# Minibinder replacements against fungal peptidyl-tRNA hydrolase

The target is a fungal peptidyl-tRNA hydrolase.

Target sequence: MQLDLDLAGYSALAAISLSIGFIAARLLNERSFTKPANDGIYSVTEDCKLVLVVRMDLKMGPGKIAAQCSHATLGCYRAMRSRNPVLLNHWERTGQTKVALRCPNEDELIALQKEAQRLNICVQTIRDAGRTQITAGSRTVLGILGPTRLVNQVTGMLRLL

Starting binder sequence: SNIDFDAMDEASRNMASPAHYREFRRVLRQARRLGLISEEDYREAMRLARIVHERRRRAEDDDDEEAEEEADQAAARLRQLMFRIRAAQ

Backbone model:
Amino acid sequence: MQLDLDLAGYSALAAISLSIGFIAARLLNERSFTKPANDGIYSVTEDCKLVLVVRMDLKMGPGKIAAQCSHATLGCYRAMRSRNPVLLNHWERTGQTKVALRCPNEDELIALQKEAQRLNICVQTIRDAGRTQITAGSRTVLGILGPTRLVNQVTGMLRLL
Amino acid sequence: SNIDFDAMDEASRNMASPAHYREFRRVLRQARRLGLISEEDYREAMRLARIVHERRRRAEDDDDEEAEEEADQAAARLRQLMFRIRAAQ
Repeated sequence: MQLDLDLAGYSALAAISLSIGFIAARLLNERSFTKPANDGIYSVTEDCKLVLVVRMDLKMGPGKIAAQCSHATLGCYRAMRSRNPVLLNHWERTGQTKVALRCPNEDELIALQKEAQRLNICVQTIRDAGRTQITAGSRTVLGILGPTRLVNQVTGMLRLL
Repeated sequence: SNIDFDAMDEASRNMASPAHYREFRRVLRQARRLGLISEEDYREAMRLARIVHERRRRAEDDDDEEAEEEADQAAARLRQLMFRIRAAQ
């Protein structure tokens, strides 16, 4: 005889949650319709991805690549948490999409870093501590996290890892 | 009338693939046809794309490290050309 209140409470919370989702979707659709291209303004619900650009000339083994990419992922996460937590939460909630790409050498990695900086996208450069296969302080992986449209402008010509 | 950079970027992920190479060239030809890139940039992009395609295929087929290095050099030049083209849009 107890507790039809629990069912009513869940129903009310569900209705409130659906209403909030509907209002948020409307606001985001309106911003998408008015968003100008490439002026540094973008929708907070725009598709996002993390790209991990791996330097192939260092001949890192698979375990080292995995470790360096993990550092890049955490670096981008921490930086984006301060910078744009709404966009970070959107990326995380929509599946934390990640793509690993190849880069042939340091000069190309630096060029990608500079382009990401020019577009004002979160970018993190990982340097090796020098304990194993490569020279200490070498740039190993570049992490780039942001709207897919902008990240693709930087990384579009790179082949998959 | 914009260059379809999304299609181009997706195609460039695997330039050894004939289908990806064909799609990359399709976008370049459309950009040329619409006057969105110069004839000089079109010819250079097409030249570099062919080198990337042919050398990556050879590297995959023959495990040819020299071909892979040549492909990487051409791809780097193509990437820089495309940065310049995007900036001009």

All structures and binding effects described here are predicted by computation, not measured.

## 1. R79I

The template, meaning the best binder so far, is initially the starting design. Its R79, on helix 4, forms a salt bridge with target E108 and lies against target L112 and M157.

Isoleucine is predicted to weaken binding. The mutant cannot be placed reliably, but the lost charge and reach probably matter: arginine serves both the acid and its nonpolar neighbors.

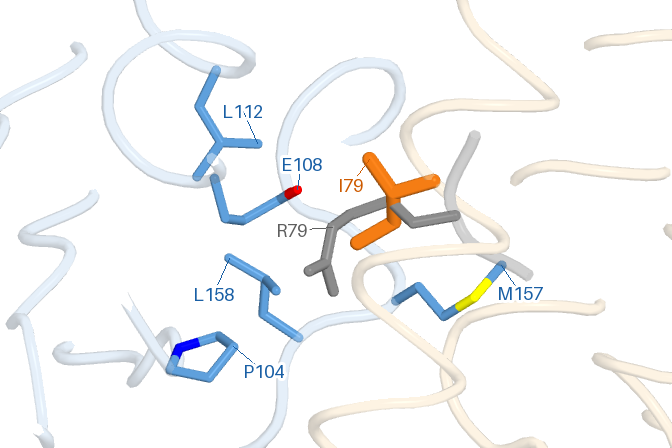
R79I near target E108, L112 and M157, with the old side chain gray, the new one orange and target residues blue. Throughout, dashed lines are the polar contacts of just the one model drawn; a bond that most other predictions lack is treated as absent in the text.

## 2. Q80K and R86L

On binder helix 4, Q80 grazes target E108 and A111, while R86 rests on target Q153.

Predicted affinity is much lower, and no dependable pose emerges. Leucine may suit the polar Q153 poorly, though either replacement could be responsible.

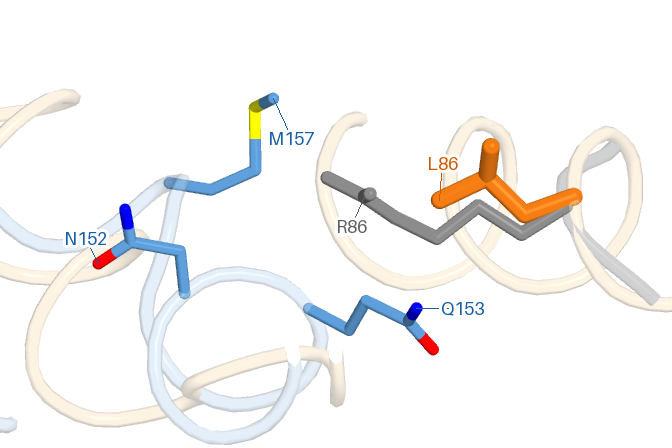
R86L near target N152, Q153 and M157, with the mutant overlaid on the template's pose.

## 3. R56K and F83Y

Binder R56, on helix 3, lies against the similarly charged target R159. Binder F83, on helix 4, contacts target E115.

The calculation disfavors the pair. Lysine keeps the positive charge and tyrosine adds a hydroxyl, but the pose is too uncertain to reveal a cause.

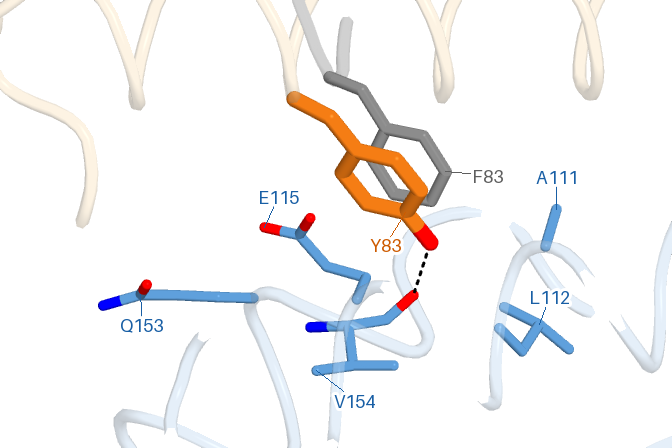
F83Y near target L112, E115 and V154.

## 4. R13I and F24I

R13, on binder helix 1, hydrogen-bonds to the target backbone at T155 and L158, touches L101 and sits near the positive K49. F24, on binder helix 2, contacts target M157.

Together these replacements are predicted to weaken binding greatly, leaving the placement unresolved. Isoleucine offers neither arginine's hydrogen bonds nor phenylalanine's broad face, and either loss could matter.

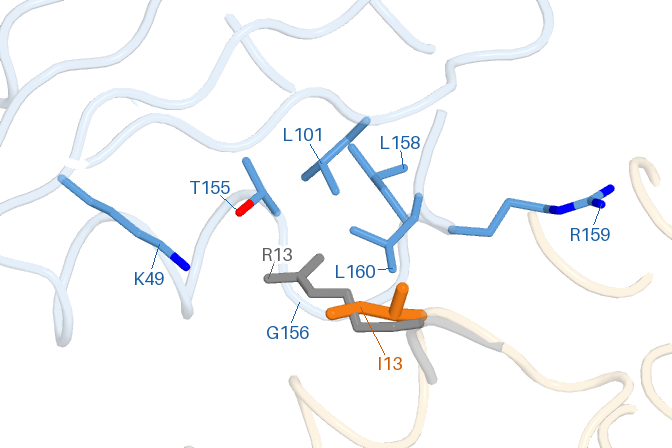
R13I near target L101, T155 and L158, with the mutant overlaid on the template's pose.

## 5. D9Y, D61E and F83W

Binder D9, on helix 1, touches target N152, and binder F83 touches target E115. D61, on binder helix 3, has no persistent partner.

Predicted affinity is much higher, and this mutant becomes the template. Y9 spreads across target N152, Q153, G156 and M157. W83 covers target A111, L112, E115 and V154 and hydrogen-bonds to the backbone at Q153 and V154. Binder R86 gains a hydrogen bond to target Q153, while E61 stays unengaged. The larger rings probably help by burying more surface, with tryptophan adding an NH donor, although no replacement is tested alone.

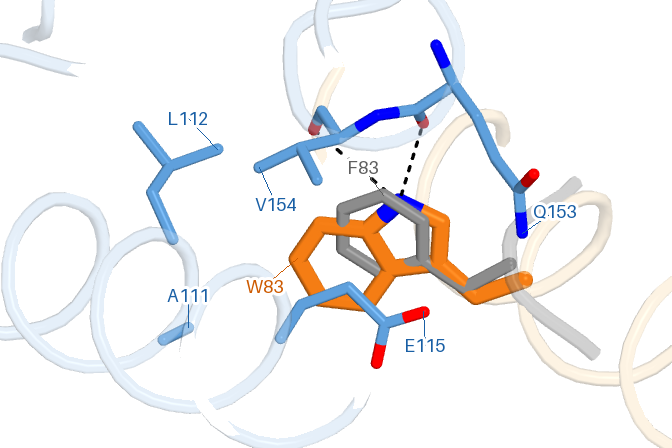
F83W near target A111, L112, E115, Q153 and V154, with the old binder overlaid on the new pose.

## 6. D6F, R56Q and W83R

Binder D6, on helix 1, brushes target R149, and R56 adjoins target R159. Binder W83 fills the patch around target L112 and V154.

The calculation strongly disfavors this mutant and yields no trustworthy pose. Putting a flexible, charged chain on that partly nonpolar patch is a plausible cause, but the other replacements may contribute.

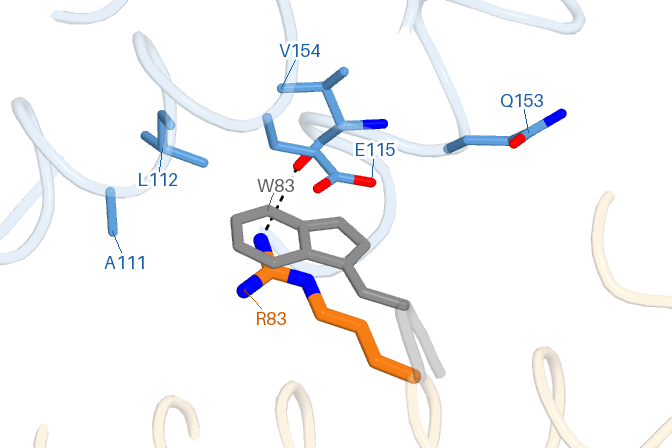
W83R near target L112, E115 and V154.

## 7. S12L, Q80R and W83F

S12, on binder helix 1, touches target M157 and hydrogen-bonds to its backbone. Binder Q80 skims target A111, and W83 bonds to the target backbone at Q153 and V154.

This combination is predicted to weaken binding. The binder shifts, and R80 gains a salt bridge to target E108 and a hydrogen bond to the D107 backbone. L12 and F83 still touch the target, but neither side chain can hydrogen-bond, which may outweigh those gains.

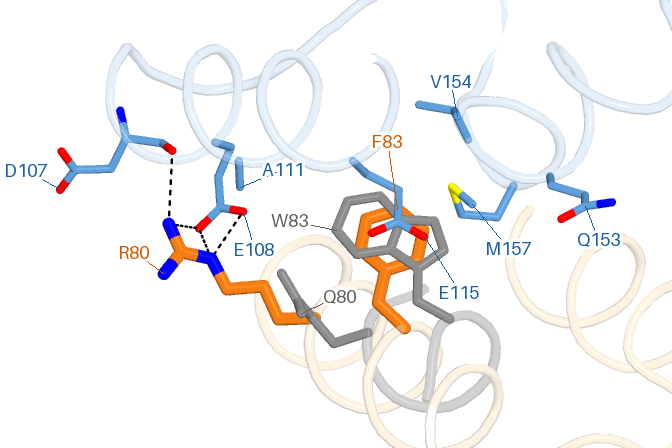
W83F and Q80R near target D107, E108, E115 and V154.

## 8. L34G and A76D

L34, on binder helix 2, makes no lasting target contact. A76, on helix 4, sits against target E108.

Predicted affinity is lower. D76 puts a negative charge beside E108, suggesting repulsion. G34 remains off the interface but could loosen its helix.

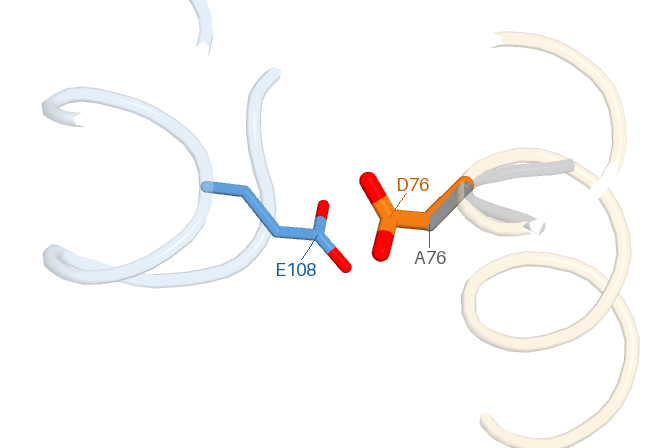
A76D beside target E108.

## 9. E68M and W83Y

Binder E68, on helix 4, forms a salt bridge with target R159. Binder W83 spans target A111, L112, E115 and V154.

The pair is disfavored by the calculation. M68 touches R159 without pairing with its charge. Y83 keeps E115 and V154, including the V154 backbone bond, but loses A111, L112 and the Q153 bond. Binder R13 also loses target L101 and T155. Both the missing acid and the smaller ring may be costly.

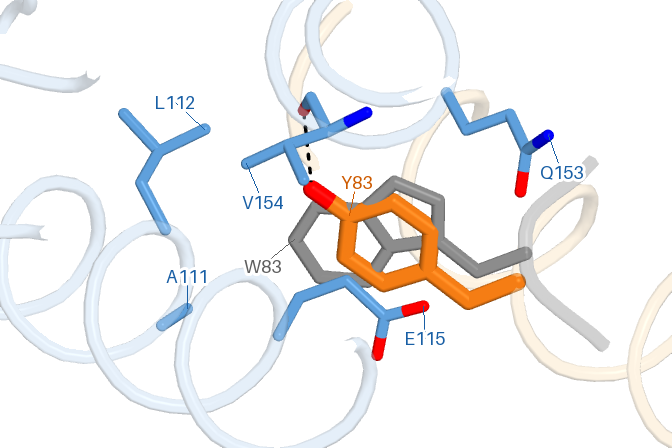
W83Y near target A111, L112, E115, Q153 and V154.

## 10. D6E, R56K and Q89R

Binder D6 lightly touches target R149, and R56 lies along target R159. The binder's terminal Q89 has no regular partner.

Predicted affinity falls sharply. E6 settles against R149, K56 scarcely reaches R159, and R89 stays free. The binder moves, gaining a salt bridge from D72 to target R159, but Y9 leaves target N152 and G156 and S12 loses its bond to target M157. That disturbance of helix 1 may explain the drop.

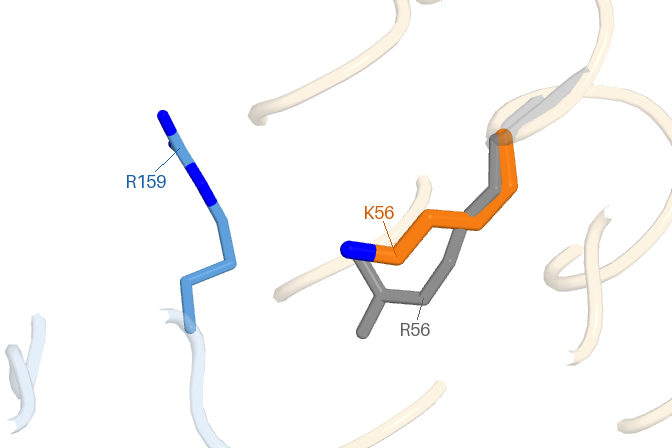
R56K beside target R159, with the old binder overlaid on the new pose.

## 11. D6N, E60K and D72L

Binder D6 and E60, the latter on helix 3, have glancing contact with target R149 and R159, respectively. D72, on binder helix 4, rests on target P104.

These replacements are predicted to weaken binding substantially. L72 still meets P104, while N6 and K60 find no stable partner. Binder S12 switches its backbone bond from target M157 to G156, and R13 loses contacts. Removing acids that face a basic stretch of target is a possible explanation.

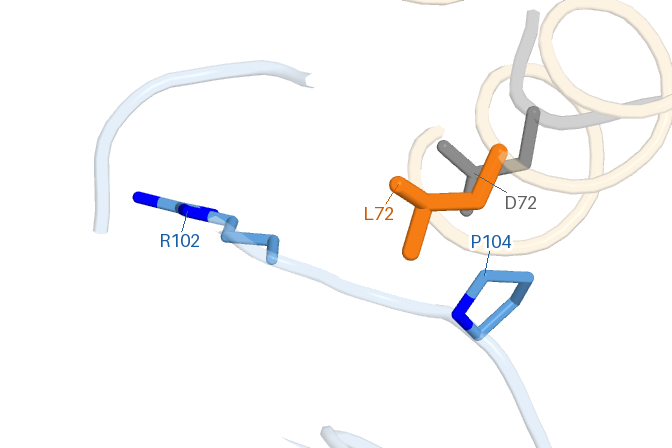
D72L near target R102 and P104.

## 12. S12L and W83F

Binder S12 bonds to the target backbone at M157, and W83 at Q153 and V154. This repeats mutant 7 without Q80R.

The calculation strongly disfavors the pair. The pose shifts again, with L12 on target M157 and F83 on target L112, E115 and M157. Neither keeps its predecessor's hydrogen bonds, a likely cost. The milder decline in mutant 7 suggests that R80 compensates in part.

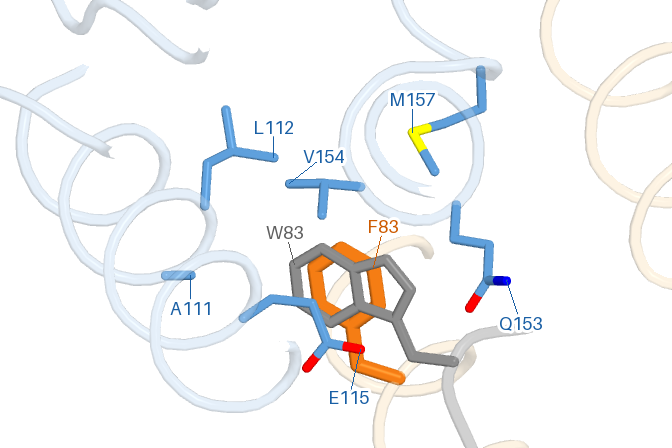
W83F near target L112, E115, V154 and M157.

## 13. Q80R

Binder Q80 makes only marginal contact with target A111.

Arginine is predicted to strengthen binding, and the template now carries it. R80 forms a salt bridge with target E108, probably because it has the length and charge that glutamine lacks. Lysine in mutant 2 came with R86L, so it gives no clean comparison.

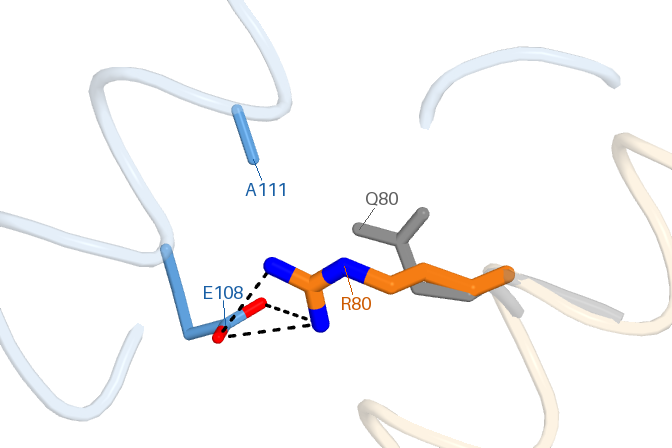
Q80R near target E108 and A111.

## 14. D6E

In the current template, binder D6 has no consistent target contact.

Predicted affinity is lower with glutamate. E6 gains a hydrogen bond to target N152, while binder E60 loses a salt bridge to target R159 and binder R79 leaves target G156. Those distant losses may outweigh the gain, but the contacts do not explain how they arise.

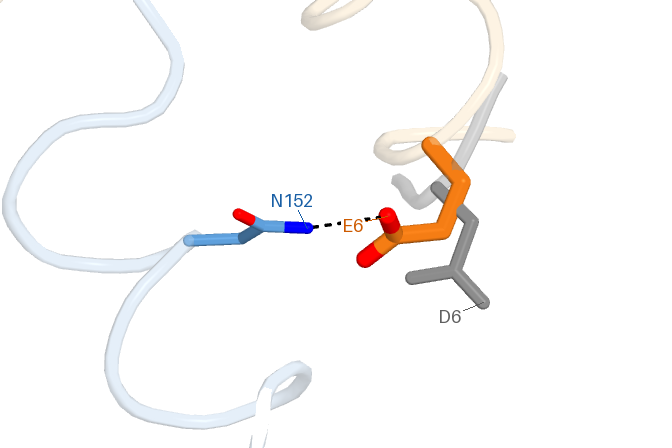
D6E beside target N152.

## 15. N14G and R56E

Binder N14 lies in a loop with no enduring target contact. Binder R56 presses against target R159, positive charge beside positive charge.

The calculation favors this mutant, and both replacements are kept. E56 forms a salt bridge with R159, while G14 stays unengaged. Binder E65 and E68 gain salt bridges to target K59 and R102, respectively, though binder E60 loses R159 and R13 loses its bonds to target T155. Turning repulsion into attraction is the likely benefit, but a contribution from glycine cannot be excluded.

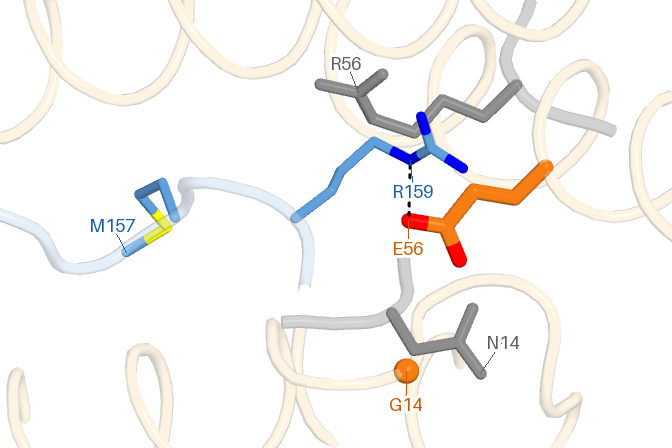
R56E and N14G with target M157 and R159.

## The final design and what the predictions favor

Mutant 15 is the best overall, carrying D9Y, N14G, R56E, D61E, Q80R and F83W. Its modelled interface is confident, and its predicted affinity is much higher than the starting design's.

Final binder sequence: SNIDFDAMYEASRGMASPAHYREFRRVLRQARRLGLISEEDYREAMRLARIVHERERRAEEDDDEEAEEEADQAAARLRRLMWRIRAAQ

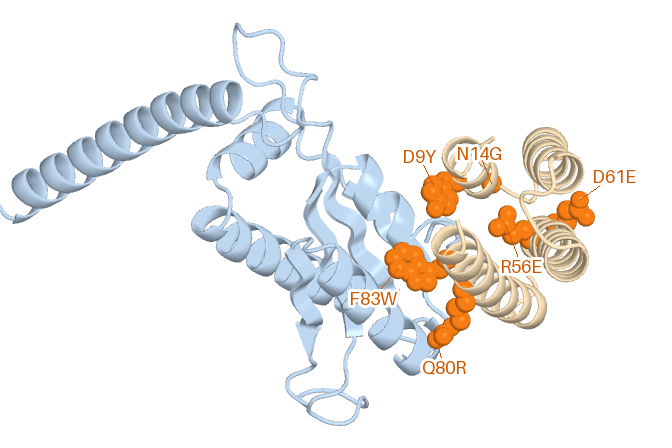
The final complex, with the target pale blue, the binder pale orange and side chains that differ from the start as orange spheres.

The predictions favor matching the target's charges. Binder acids E56, E68 and D72 surround target R159, with the latter two also reaching R102, while E65 and E69 meet target K59. Target E108 suits arginines at binder positions 79 and 80.

Around target M157, the modelled interface relies on binder Y9, F24, L78 and M82, with the small, polar S12 bonding to the backbone. Tryptophan appears best among the residues tried at binder position 83, although in the final model it retains only its contact with target E115. Binder R86 supplies a hydrogen bond to target Q153.

The calculations argue against isoleucine at binder position 79 and glutamate at 6. Less directly, since these replacements come in combinations, they discourage an acid at 76, removing the acids facing target R159, and nonpolar side chains at 12, 13 or 86.